Q: The target is a bacterial dihydrofolate reductase.

Target sequence: MDKLTISIIAAIGSNRELGKDNKLLWHIPEDLKRFKELTLNHPVIMGRKTFESIGHVLHGRTNIVVTRDKNYQMEGCLVAHSLEDAIKLAKGMPAGAESGSAIVGKEIFIIGGGQIYQQAINIADKLYLTVVKGKYEADTFFPDYSRFKTIISQKTYEDNRYDCTFLELKV

Starting minibinder sequence: MREREPNRPFLFAMADFVDEGDLEGLFKFIEKFRYSREGLEYIKESFEIVMEEDFSKEEREQLEKILKYVKERIKNQ

This is the structural model for those sequences.
């Protein structure tokens, strides 16, 4: 029986900056492509504020929204009332099918926001980071991730606007 | 009425619409919500980046209409 992997995926600045006033600090097309490639056909877990800032179900992925509001419902997504319950739902559910393939993902992705990352950092198996070089004004920060000591993959990327590193880390 | 702020998952949804060729859906997605002036400026910049890619003439015309709409909302903010 293959073990499901609990993964976090995030974009951060050099000092773990996540955002300011719930705004994204960067638009990096290669980051968006990487995100889709990694998460497609897998469950994604997010907090309610993150889901509501999207306002739309991410296609080809099982969307699981974490909220304490027992009456919260949204078409196209599953609702859980704790991160632990969201992970249990993700383990029991197949990933979204694409092109007629019903693939059960061996990996589930926690995609934010900051409170969910804080809860997840001590239970996740893997960490996918986009580290954007520089210092950015922020009021929300990604947790200390020093426990992820093994670098599985590291690739630098640079475009006209940003210099970043795509990291894949594990405990 | 609460304003939405563009964030990384917002861009994931936008990318999904573009990849699927559902530009009418993209327009309705943006039209549906209120944004701060700073949020609208970010959306405008994101569209400008998207438009650097290759699109058919018809798709480009649709994207230009959406960009014009966003610019008008910035002006009226």

A: Every structure and outcome here is computed, and none comes from a measurement.

Q: The first step is Ser46Glu, in the binder's third helix. How does it fare?

A: It underperforms the starting design in silico. Ser46 hydrogen-bonds to the target's His27 and rests against it, whereas the glutamate variant cannot be placed on the target with confidence. A longer, charged side chain may fit poorly so close to the histidine. The starting design remains the template, the best design so far.

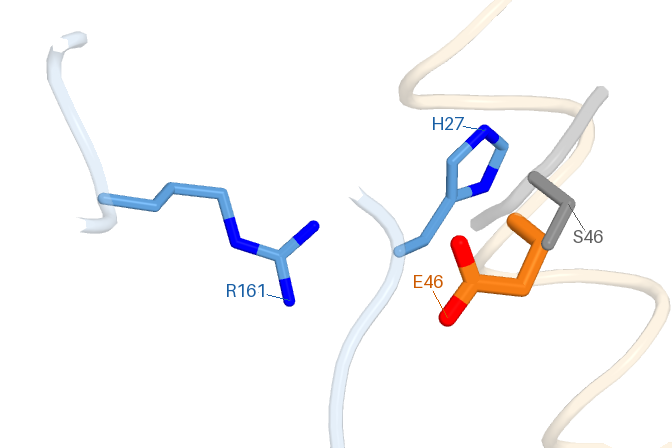
Ser46Glu near the target's His27 and Arg161, with the old side chain in gray, the new one in orange and target residues in blue. Each close-up shows one of several predicted models, with close polar atoms joined by dashes; the text follows the consensus of the predictions, so the two can differ.

Q: What about Phe17Leu, in the first helix?

A: This scores below the template and is dropped. Phe17 lies against the target's His56, and with leucine the prediction settles on no reliable binding arrangement. A flat aromatic ring plausibly makes a better partner for the histidine ring than a branched aliphatic group does.

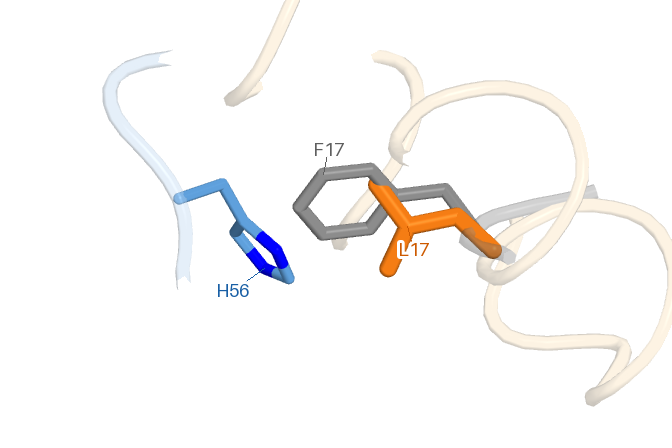
Phe17Leu beside the target's His56.

Q: And Pro9Asn, near the start of that helix?

A: It outperforms the template in silico and takes its place. Pro9 touches the target's Ile54, while Asn9 reaches both Ile54 and Ser53. Elsewhere, the binder's Asp16 gains a hydrogen bond to the target's His56 and Asp19 settles against Lys36, although Tyr42 loses its packing with His27. The small polar amide seems suited to a spot bordered by serine, and removing proline may also let the helix seat differently.

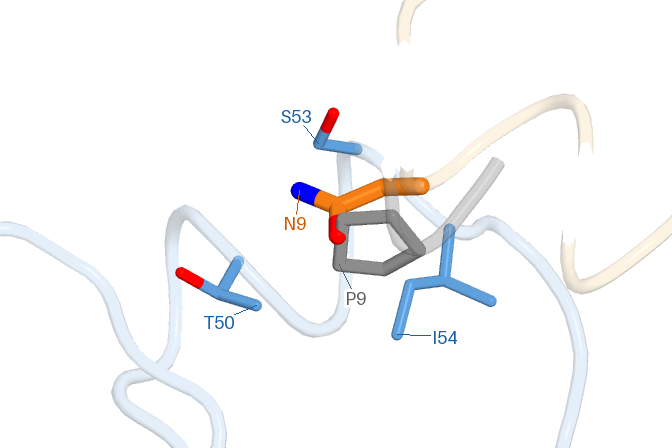
Pro9Asn with the target's Thr50, Ser53 and Ile54.

Q: What comes of Leu11Met/Ala13Tyr/Ser46His, spanning the first and third helices?

A: The combination scores far below the template and is discarded. In the template, Leu11 sits against the target's His27 and Leu32, Ala13 against His56, and Ser46 hydrogen-bonds to His27. The variant yields no trustworthy complex. Putting rings in place of small side chains could crowd the interface, but no single change can be blamed.

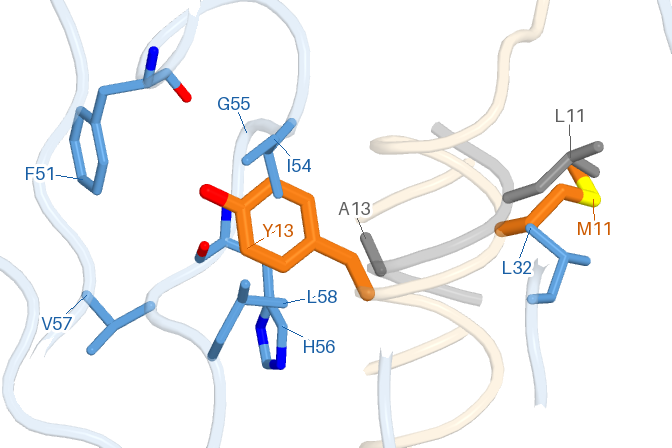
Ala13Tyr and Leu11Met, with the variant laid onto the earlier design's pose, near the target's Leu32, Phe51 and Ile54 through Leu58.

Q: How does Phe12Ile do, in the first helix?

A: It scores above the template and is carried forward. Phe12 contacts the target's Leu32 and Phe35; Ile12 keeps Phe35 and trades Leu32 for Leu58. Both side chains are hydrophobic, so the gain probably comes from shape, with the more compact isoleucine nesting better in this nonpolar patch.

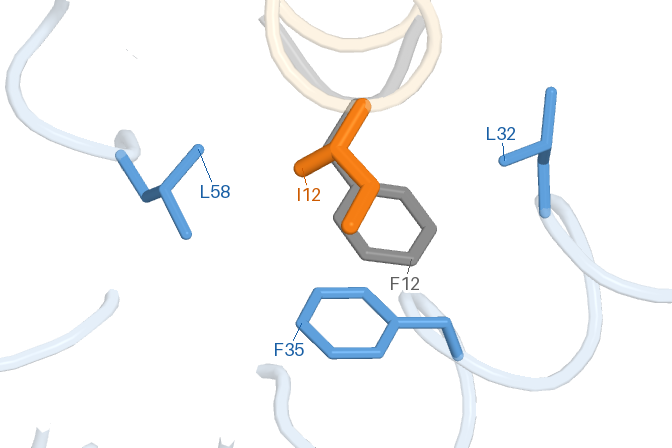
Phe12Ile among the target's Leu32, Phe35 and Leu58.

Q: And Ile12Trp, at the same position?

A: That underperforms by a wide margin in silico, so isoleucine stays. Tryptophan still touches the target's Phe35, but gives up Leu58 and reaches Ile54 and Ile111 instead. Isoleucine beats both aromatic residues here, which suggests that a snug fit matters more than sheer hydrophobic bulk.

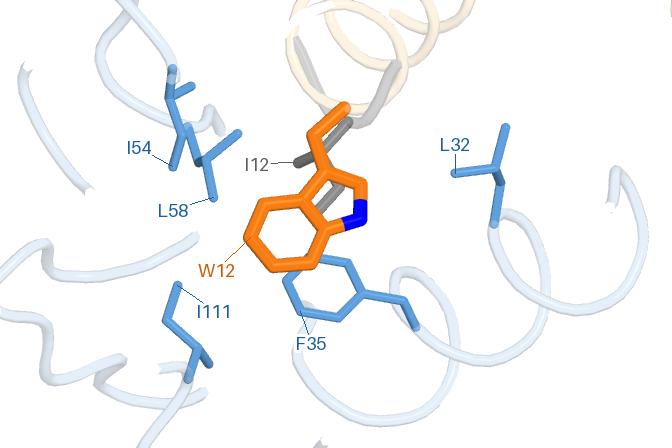
Ile12Trp with the target's Leu32, Phe35, Ile54, Leu58 and Ile111.

Q: What does Glu45Lys do in the third helix?

A: It scores level with the template, which is kept. Neither glutamate nor lysine holds a lasting contact with the target, which probably explains why reversing the charge matters so little. A backbone hydrogen bond appears between the binder's Pro6 and the target's Leu24, without shifting the outcome.

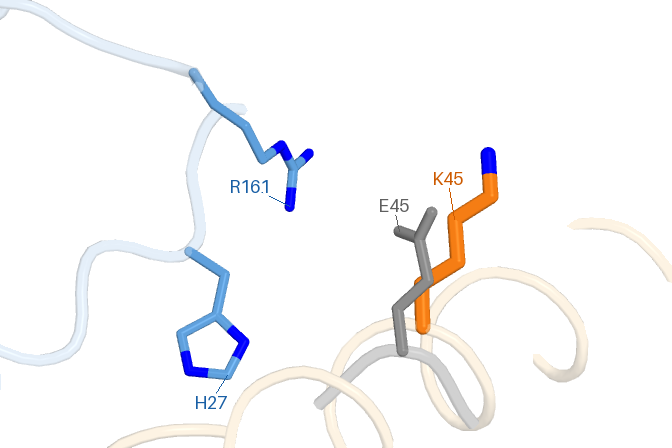
Glu45Lys near the target's His27 and Arg161.

Q: Where does Leu11Ile, in the first helix, come out?

A: Below the template, so it is set aside. Leu11 fits against the target's Leu24, His27 and Leu32, and isoleucine retains His27 and Leu32 but misses Leu24. The residues are isomers, yet isoleucine branches closer to the backbone. Leucine's shape appears better for spanning this patch.

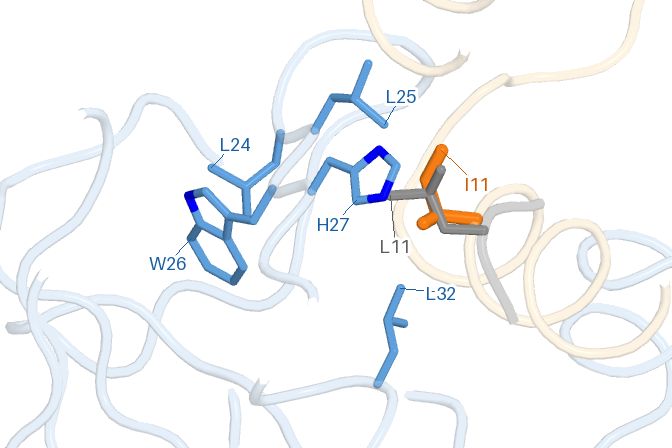
Leu11Ile with the target's Leu24, Leu25, Trp26, His27 and Leu32.

Q: What about Glu5Met/Arg8Leu/Phe17Leu, in the N-terminal loop and first helix?

A: The set underperforms in silico and is not kept. Arg8 packs against the target's Ala11 and forms a salt bridge with Asp31, whereas Leu8 only grazes Ala11, Leu24 and Leu32. Met5 merely brushes the target's Asn22, where Glu5 rests more fully, and Leu17 does keep the His56 contact. The binder's Phe29 gains Ile54, while Ala13 loses His56. The missing salt bridge is a plausible cost, but it is not isolated, and Phe17Leu is already unfavorable alone on the starting design.

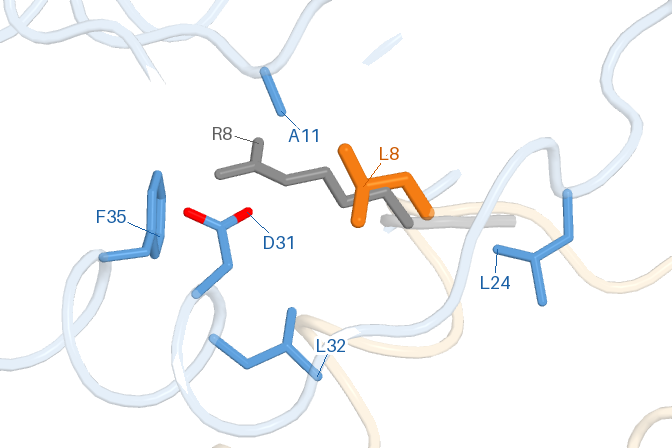
Arg8Leu with the target's Ala11, Leu24, Asp31, Leu32 and Phe35.

Q: How does Arg4Val turn out, in the N-terminal loop?

A: It scores below the template, and arginine stays. Arg4 hydrogen-bonds to the target's backbone at Ser53 and Ile54, while the short, nonpolar valine finds no stable partner. The binder's Ala13 also slips off His56, although the backbone bond between Pro6 and the target's Leu24 appears. Arginine's reach and hydrogen-bond donors likely help tether this loop.

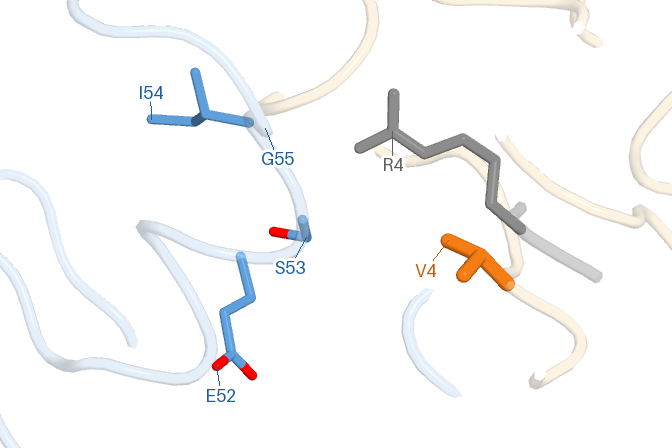
Arg4Val beside the target's Glu52, Ser53, Ile54 and Gly55.

Q: And Ala13Glu, in the first helix?

A: It underperforms heavily in silico and is dropped. Ala13 tucks against the target's Ile54 and His56, and with glutamate no dependable docked structure emerges. There is probably little room here, and burying a charge would add to the cost. The earlier combination containing Ala13Tyr is consistent with a tight space.

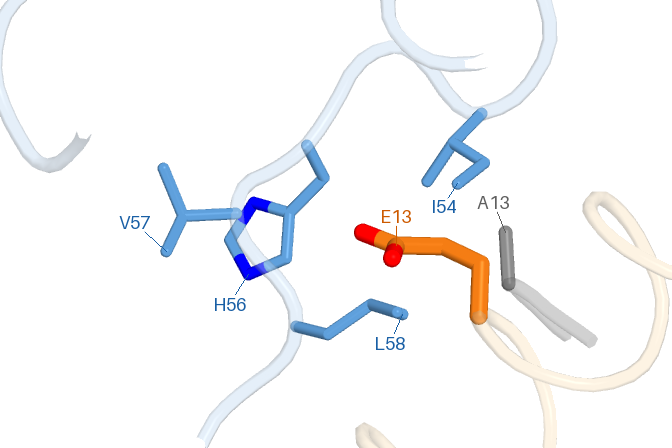
Ala13Glu with the target's Ile54, His56, Val57 and Leu58.

Q: What happens with Asp19Ser, farther along that helix?

A: The variant scores above the template and replaces it. Asp19 lies against the target's Lys36 and forms a salt bridge with it. Ser19 hydrogen-bonds to that lysine instead, and the binder's Asp16 picks up a salt bridge to it. One reading is that neighboring acids compete for the lysine, so a small neutral partner lets it pair with Asp16.

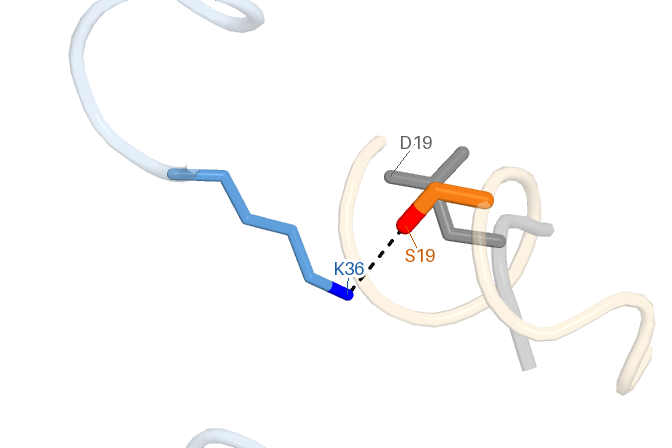
Asp19Ser beside the target's Lys36.

Q: How about Ala15Leu, also in the first helix?

A: It scores well below the template, so alanine stays. Either residue touches the target's Leu32, but the surrounding contacts shift. The binder gains hydrogen bonds from Asp16 to His59 and Ser46 to His27, plus a salt bridge from Glu45 to Arg161. It loses the Glu20 hydrogen bond to His59, and the packing of Asn7 with Lys23 and Ile49 with Arg161. These trades do not explain so large a drop, though the bulkier side chain may nudge the helix out of place.

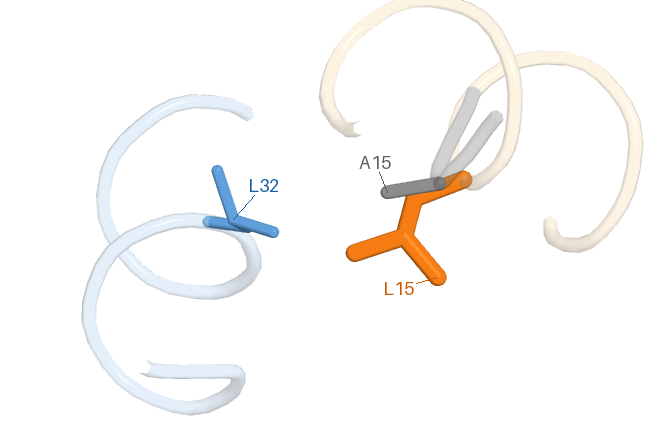
Ala15Leu beside the target's Leu32.

Q: What is the result of Glu5Met/Phe29Tyr/Tyr42Ile, in the N-terminal loop, second helix and third helix?

A: Together they outperform the template in silico, and all are carried forward. Met5 lies along the target's Asn22 and Lys23, where Glu5 only skims Asn22. Phe29 touches Gly55, while Tyr29 covers Ile54, Gly55 and His56 and hydrogen-bonds to the Ile54 backbone, a bond its hydroxyl plausibly supplies. Ile42 meets the target's Leu24, whereas Tyr42 has no persistent contact in the outgoing template. The binder's Asn7 does lose a hydrogen bond to the Asn22 backbone. Each change adds contact, so the credit belongs to the group.

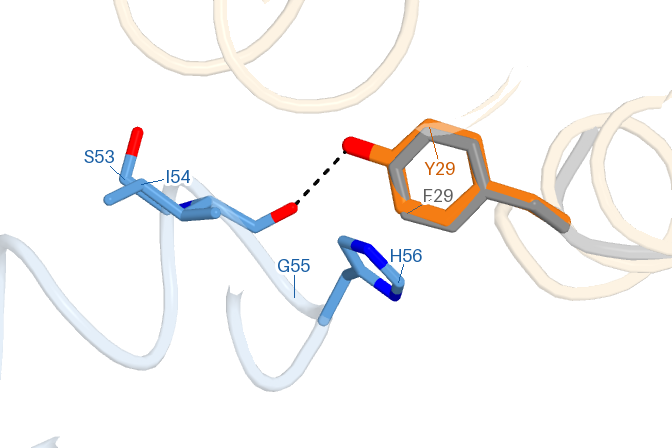
Phe29Tyr with the target's Ser53, Ile54, Gly55 and His56.

Q: How does Ala15Leu behave on this template?

A: Again it scores far below, and is discarded. Leucine touches the target's Leu32 just as alanine does. The binder's Ser19 gains packing with Lys36, but Ala13 loses Ile54 and Glu52 loses its salt bridge to Arg161. A large drop on both templates, with different contacts disturbed, suggests that the position lacks room for leucine.

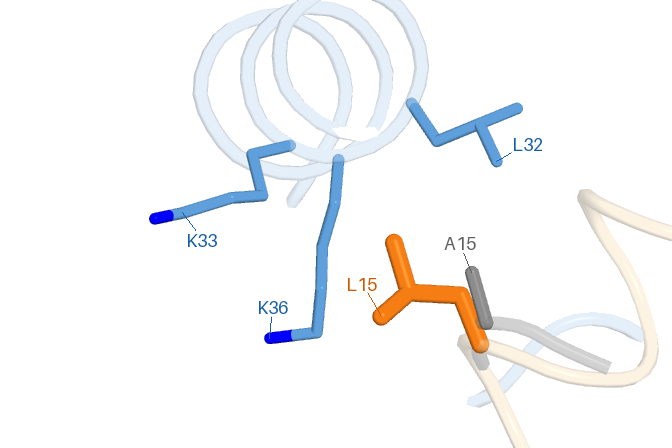
Ala15Leu with the target's Leu32, Lys33 and Lys36.

Q: And Glu20Leu/Ser46Ile/Glu52Met, in the first and third helices?

A: This step underperforms in silico, leaving the template as it is. Leu20 still leans on the target's His59, but lacks glutamate's hydrogen bond to it and salt bridge to Lys36. Met52 gives up the salt bridge to Arg161. Ile46 does pack against Leu24 and His27, which Ser46 now only grazes, and Ser19 gains packing with Lys36. Also lost are the binder's Asp16 and Glu38 salt bridges, to Lys36 and Lys23 respectively, and the Arg4 hydrogen bond to the backbone of the target's Glu52. The polar losses seem to outweigh the added packing, though the changes cannot be separated.

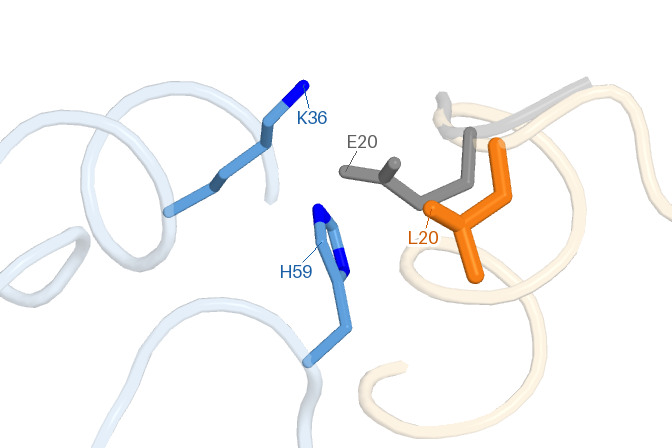
Glu20Leu with the target's Lys36 and His59.

Q: What does Glu20Ala do by itself?

A: It scores below the template, so glutamate stays. Alanine still touches the target's His59, but can neither hydrogen-bond to it nor pair with Lys36. The binder's Asp16 and Glu52 also lose their salt bridges to Lys36 and Arg161, and Ala15 comes off Leu32, while Ser19 packs against Lys36. As with leucine, contact with the histidine survives, which points to the carboxylate as the useful feature.

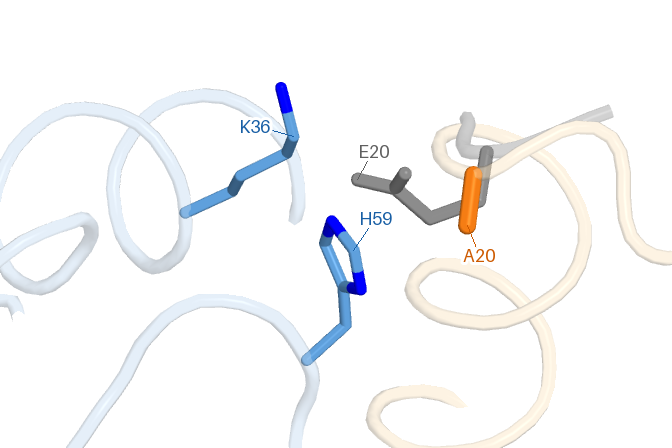
Glu20Ala with the target's Lys36 and His59.

Q: How does Glu38Asp fare, in the third helix?

A: It scores about the same as the template and is not adopted. Glu38 forms a salt bridge with the target's Lys23, while the shorter aspartate makes no regular contact. That bridge apparently contributes little, as is common for charge pairs exposed to water.

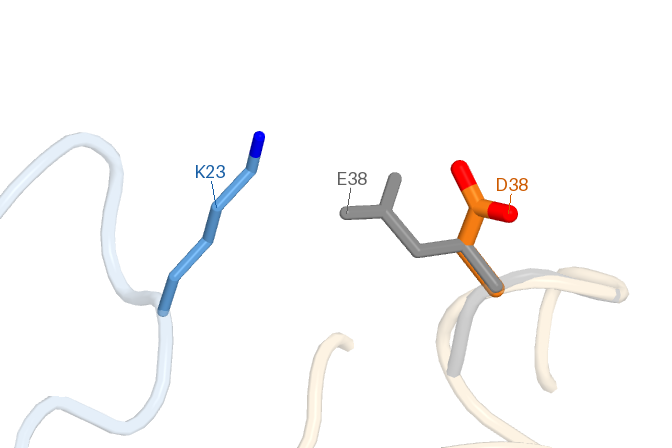
Glu38Asp near the target's Lys23.

Q: Which design is best overall?

A: The one carrying Glu5Met/Pro9Asn/Phe12Ile/Asp19Ser/Phe29Tyr/Tyr42Ile. It far outperforms the starting design in silico, and its interface is predicted with confidence.

Final sequence: MRERMPNRNFLIAMADFVSEGDLEGLFKYIEKFRYSREGLEIIKESFEIVMEEDFSKEEREQLEKILKYVKERIKNQ

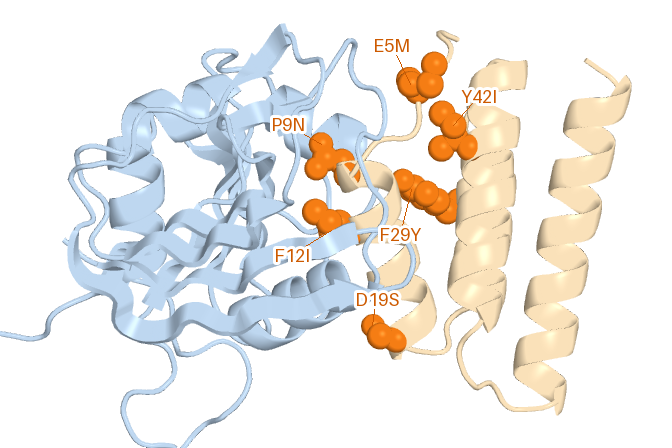
The whole final complex, with the target in pale blue, the binder in pale orange and the side chains that differ from the start as orange spheres.

Q: What does this target want from a binder?

A: The predictions favor a closely fitted first helix with a hydrophobic center. Binder position 12 suits isoleucine, against the target's Phe35 and Leu58, and position 11 suits leucine, across Leu24, His27 and Leu32. Alanine is preferred at 13 and 15, and phenylalanine at 17, against His56.

Around that center, they favor specific polar partners. The binder's Arg4 bonds to the target's backbone around Ser53, Asn9 hydrogen-bonds to Ser53, and Arg8 pairs with Asp31. Asp16 pairs with the target's Lys36 and Arg61, and Glu20 engages Lys36 and His59, with a neutral serine preferred between them at 19. The binder's Met5, Tyr29 and Ile42 extend the interface, though they are supported only as a set.

The predictions disfavor aromatic bulk at 12, isoleucine at 11, leucine at 15 or 17, glutamate at 13 or 46, and stripping the polar group from 4 or 20. Positions 38 and 45 appear tolerant of the changes tried.